Side-chain replacements in a nanobody designed against a VOC family protein

The target is a VOC family protein from Eubacteriales, possibly a single domain of it.

Target sequence: MHFNWCTLHVSNLEASVKFYEEIVGLSIDRHYFSGPDKEIIFMGTGETKLELIYQKDQNEISMGKDISIGFETESLEKLMELLKEKEIPVTGGPIQPNPSIRFIYVKDPDGLSVQFAEHIA

Starting nanobody, numbered sequentially along the chain: QVQLVESGGGVVQPGRSLRLSCAASGSLDRFVEYGWYRQAPGKQRELVASIRRISGKTNYADSVKGRFTISRDNSKNTMYLQMNSLKPEDTAVYYCYAISGYETPYGEVVEYDYWGQGTQVTVSS

Nothing here was measured: every structure and outcome is a computed prediction.

The first variant combines D29K and R30K in CDR1, I54Q in CDR2 and Y102R in CDR3. The binder's D29 and R30 graze target F33, Y102 rests against it, and I54 nestles among target L13, E14, V17, H31 and I41. The result is a large predicted loss, with no reliable binding pose. A polar glutamine may suit that largely hydrophobic pocket poorly, though the replacements cannot be judged separately.

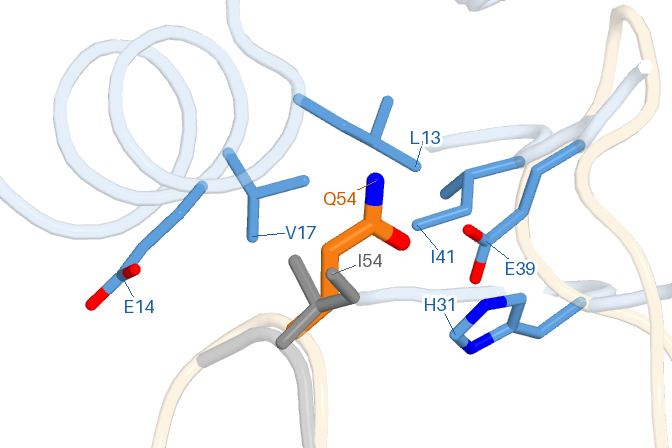
I54Q laid onto the earlier design's pose near target L13, V17, H31 and I41, with the old side chain gray, the new one orange and target residues blue. In every panel, a dashed line is a polar contact in that particular model; only those that persist from model to model count as bonds in the text.

Next come R30W, R53H, S55F and G101N. In the parent sequence, R30 brushes target F33, R53 forms a salt bridge with target E39, S55 skims target V17 and E21, and G101 makes a backbone hydrogen bond with F33. This variant ranks far worse and cannot be placed with confidence. Added bulk or a lost charge pair could be responsible.

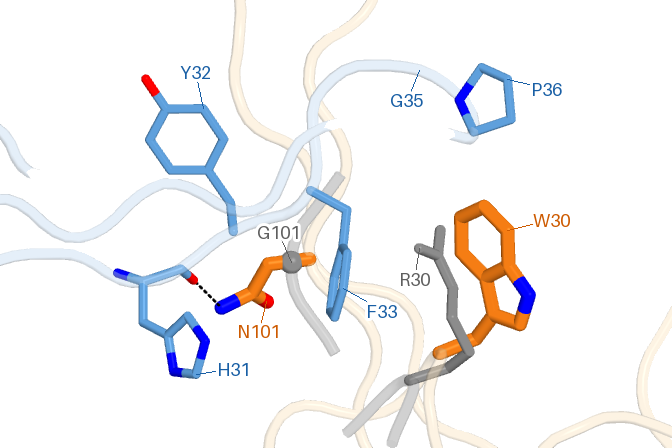
G101N and R30W with target H31, Y32, F33, G35 and P36.

R52I replaces a CDR2 arginine that lies against target I28. It is predicted to improve binding and joins the parent sequence. The isoleucine has no lasting contact with the target, so contacts do not explain the gain. Perhaps a compact, β-branched residue supports the loop better.

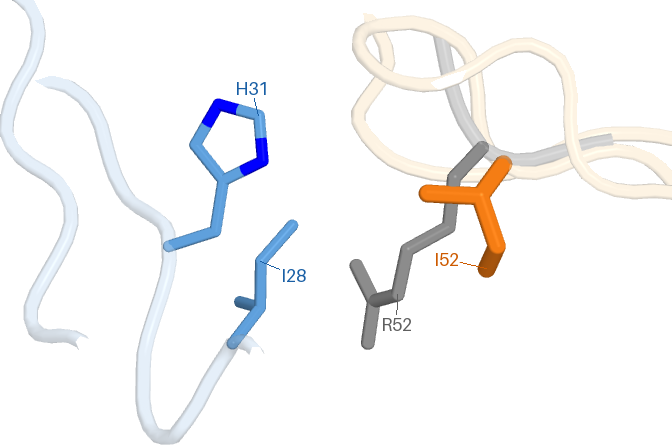
R52I with target I28 and H31.

R30S shortens a binder side chain that now leans on target F33. The ranking is essentially unchanged, and the arginine stays. Serine only grazes the ring, which suggests that this packing adds little at this stage.

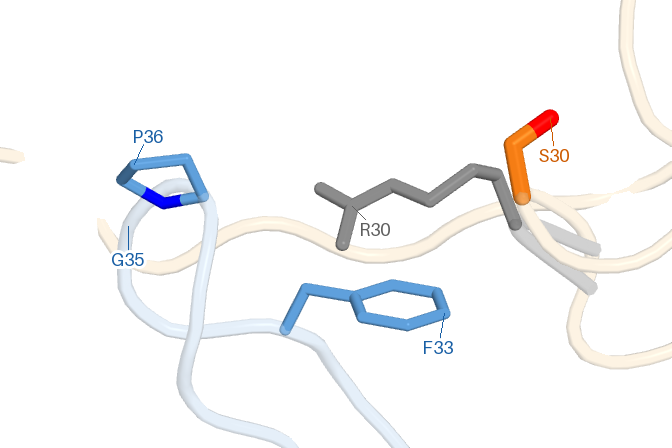
R30S with target F33, G35 and P36.

Another variant makes R53N, K57R, S100D and V109L. The binder's R53 and K57 form salt bridges with target E39 and E21 respectively, S100 brushes target F33, and V109 sits against target Y32. Together the replacements are expected to hurt badly.

R57 keeps its salt bridge and L109 reaches target F42 as well as Y32, but N53 and D100 make no stable contact. Binder V32 picks up target F33, while binder Y102 and E103 lose their packing on F33 and Y32 respectively. The missing E39 salt bridge and the disturbed CDR3 are both plausible causes.

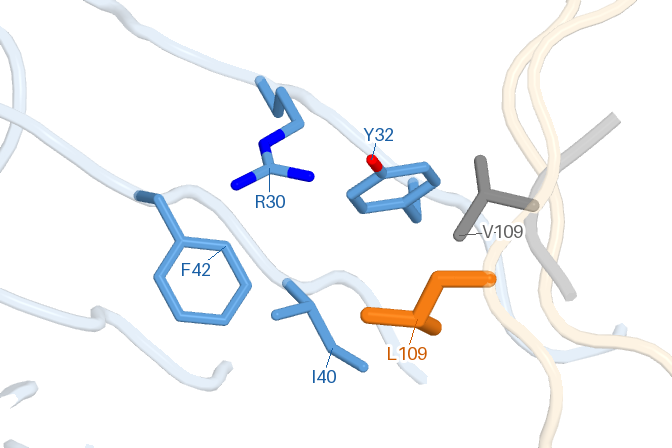
V109L with target R30, Y32, I40 and F42.

G101H and Y102E alter neighbors in CDR3, where the glycine pairs with the backbone of target F33 and the tyrosine lies against that residue. This is a predicted gain, and both are carried forward. H101 preserves the backbone pairing while also packing on target Y32 and hydrogen bonding to the backbone of target H31. E102 hardly reaches F33, and binder R30 gains a hydrogen bond to the backbone of target G35. Histidine, both aromatic and polar, seems well suited to this strand, although it is not tested alone.

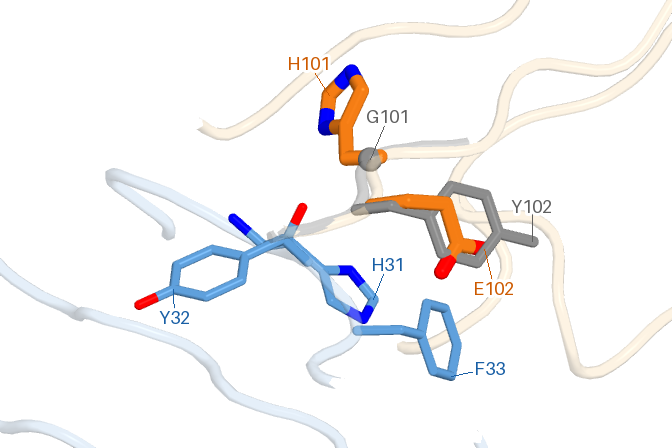
G101H and Y102E with target H31, Y32 and F33.

V32T and E103L follow. Binder V32 contacts target H31, while E103 lies against target Y32 and S34, pairs with the F33 backbone and hydrogen bonds to S34. The variant ranks worse. T32 touches both H31 and F33, and L103 keeps the packing and backbone pairing, but leucine's side chain cannot hydrogen bond to S34. Binder H101 also loses its bond to H31. These polar losses may outweigh the extra packing.

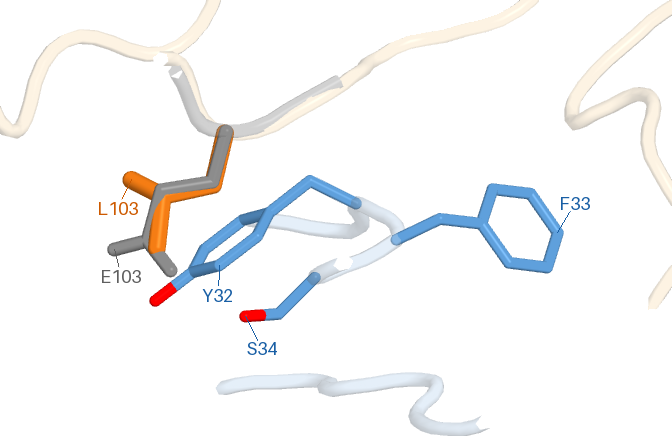
E103L with target Y32, F33 and S34.

P105E replaces a CDR3 proline that has no regular contact with the target. The predicted effect is neutral, and the parent sequence stands. Glutamate also stays clear of the target, which probably explains the tolerance.

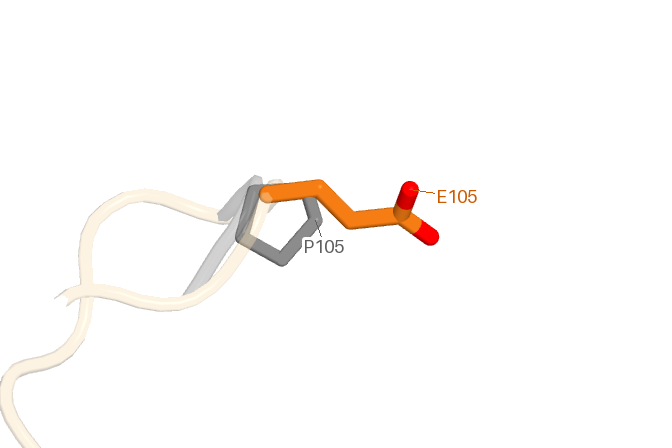
P105E, with no target residue close enough to be drawn.

E103S changes only the binder glutamate that runs along target Y32, F33 and S34. It is predicted to impair binding. Yet serine retains those interactions and adds a hydrogen bond to the F33 backbone, so the contacts do not account for the loss. Glutamate's length or negative charge may matter, since the leucine tried earlier also falls short of it in both.

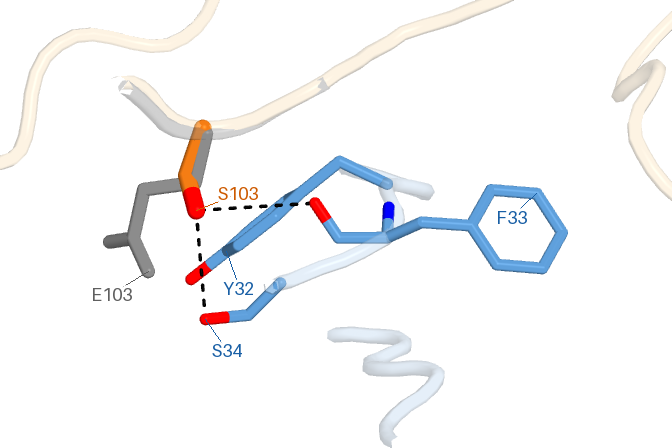
E103S with target Y32, F33 and S34.

With T104N, the residue replaced is a CDR3 threonine that does not engage the target. The variant ranks about level with the parent sequence and is set aside. Asparagine finds no partner either, as one might expect for a similar polar residue outside the interface.

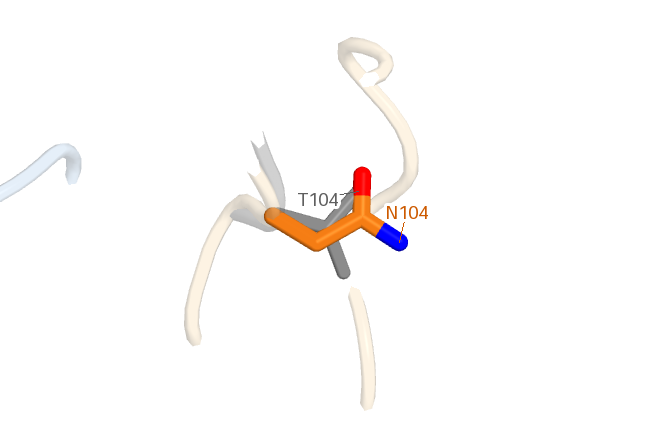
T104N, with no target residue near enough to be drawn.

R30F, V32Y, E103K and V109I are made together. By now binder R30 packs against target F33 and hydrogen bonds to the backbone of G35 and P36. Binder V32 rests on target H31, E103 lines the Y32 to S34 stretch, and V109 contacts Y32. A large loss is predicted, and no dependable pose emerges. Phenylalanine cannot supply arginine's hydrogen bonds, tyrosine may crowd H31, and lysine reverses the charge at 103, so several explanations fit.

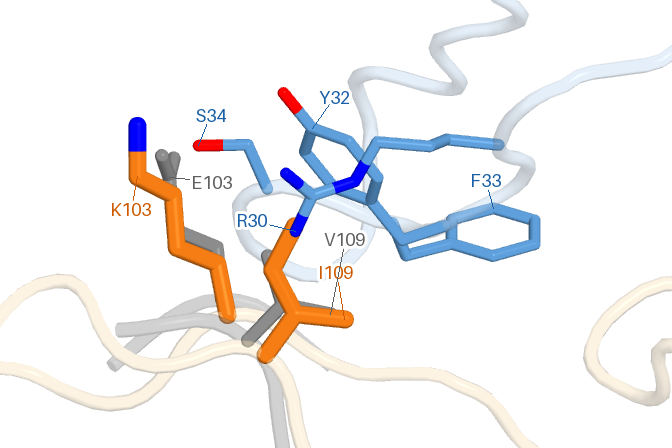
E103K and V109I with target R30, Y32, F33 and S34.

S55T, T104N, P105E and D113K make up the next variant. Binder S55 just reaches target E21, and the other three, all in CDR3, have no persistent target contact. The combination is expected to help, and all four enter the parent sequence. T55 lightly touches target V17, E21 and I28, while the rest remain out of contact. T104N and P105E were each neutral alone, which points toward S55T, D113K or a joint effect. Threonine's methyl group may fit this edge of the site, but such light contacts are thin evidence.

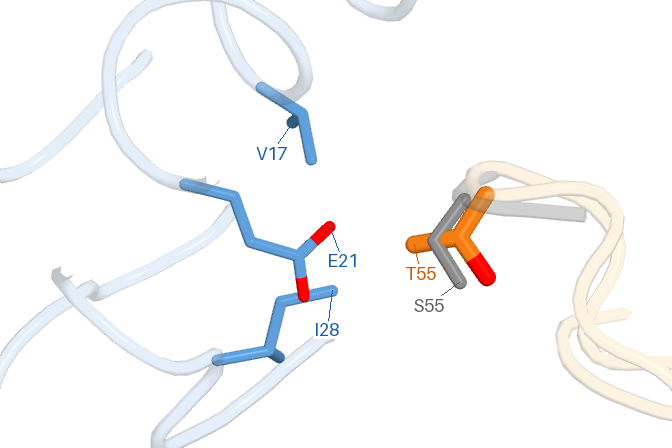
S55T with target V17, E21 and I28.

I54S and E102F replace the binder isoleucine seated among target L13, E14, V17, H31 and I41, and the glutamate that skims target F33. Binding is predicted to be greatly impaired. F102 packs against F33, but S54 only brushes E14, V17, I28, H31 and I41. Serine is probably too small and polar to fill the pocket, and an aromatic residue at 102 does not rescue the variant.

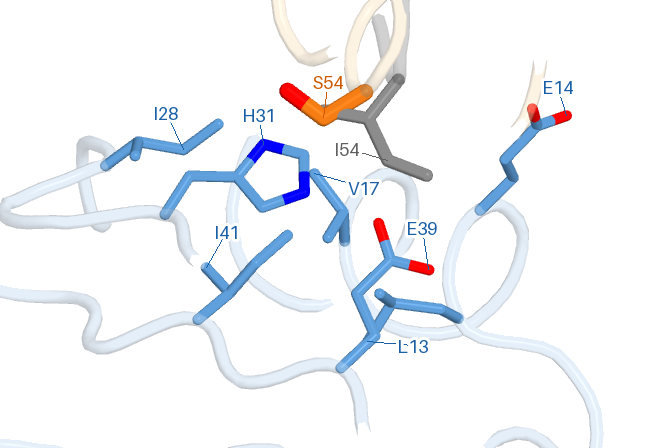
I54S with target L13, E14, V17, I28, H31 and I41.

Then come V32W, I54P, E102D and E103Y. In the parent sequence, V32 meets target H31, I54 fills the neighboring pocket, E102 grazes target F33, and E103 lies along target Y32 to S34. This ranks far worse, and the complex has no convincing pose. Proline could distort CDR2 and the large aromatics could crowd the strand, but no single cause can be assigned.

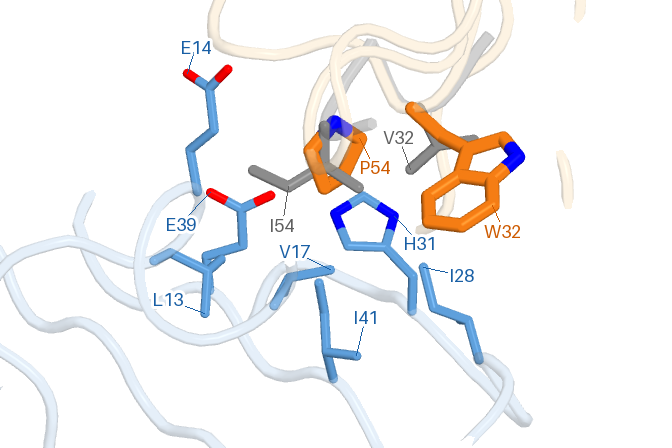
I54P and V32W with target L13, V17, H31 and I41.

I54R and T55I change the binder's pocket residue and its neighbor, which lightly touches target V17, E21 and I28. The pair gives a large predicted loss. R54 still contacts target L13, H31 and I41 and forms a salt bridge with E39, but it loses E14 and V17. I55 packs against E21 and I28. The new interactions apparently cannot make up for isoleucine's fit, although T55I may contribute to the loss.

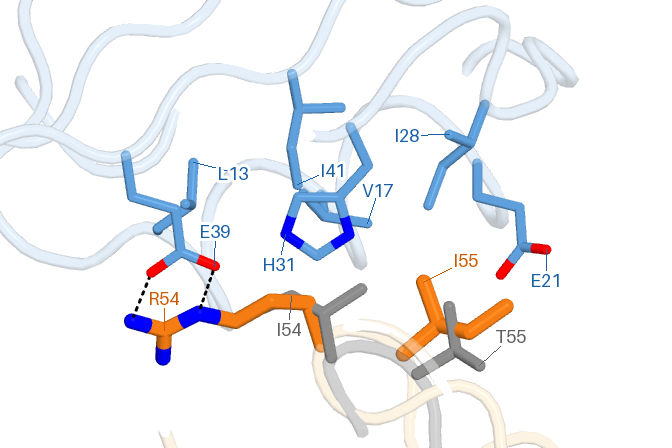
I54R and T55I with target L13, V17, E21, I28, H31, E39 and I41.

The best design carries R52I, S55T, G101H, Y102E, T104N, P105E and D113K. It ranks far better than the starting nanobody, and its interface is predicted with confidence.

Final sequence: QVQLVESGGGVVQPGRSLRLSCAASGSLDRFVEYGWYRQAPGKQRELVASIIRITGKTNYADSVKGRFTISRDNSKNTMYLQMNSLKPEDTAVYYCYAISHEENEYGEVVEYKYWGQGTQVTVSS

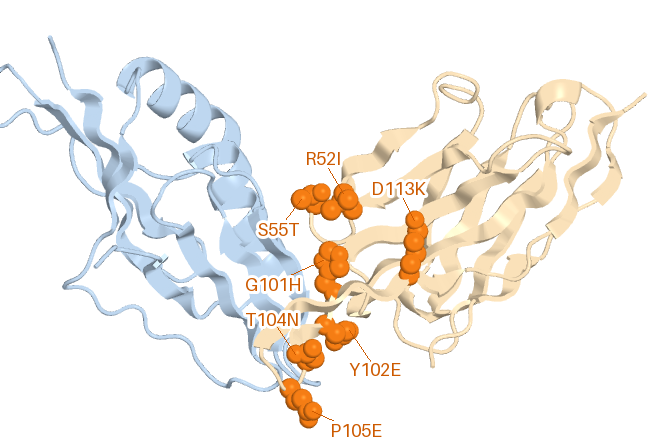
The whole final complex, with the target pale blue, the binder pale orange and side chains that differ from the start as orange spheres.

For this target, the predictions favor a branched hydrophobic side chain at binder position 54, filling the pocket formed by target L13, V17, H31 and I41. Every variant with a polar, charged or proline residue there ranks far worse, though each has other replacements too. Nearby, the favored design has positive charges at 53 and 57 facing target E39 and E21, with isoleucine at 52 and threonine at 55.

Along the target's H31 to S34 strand, the predictions favor CDR3 backbone pairing with F33, histidine at 101 together with glutamate at 102, and glutamate at 103. Binder valines at 32 and 109 cover target H31 and Y32, and binder R30 reaches the G35 and P36 backbone. Positions 104 and 105 appear tolerant. Avoid giving up I54 or E103, and be wary of losing R53 or putting large aromatics at 30 and 32, which occurs only in combinations with large predicted losses.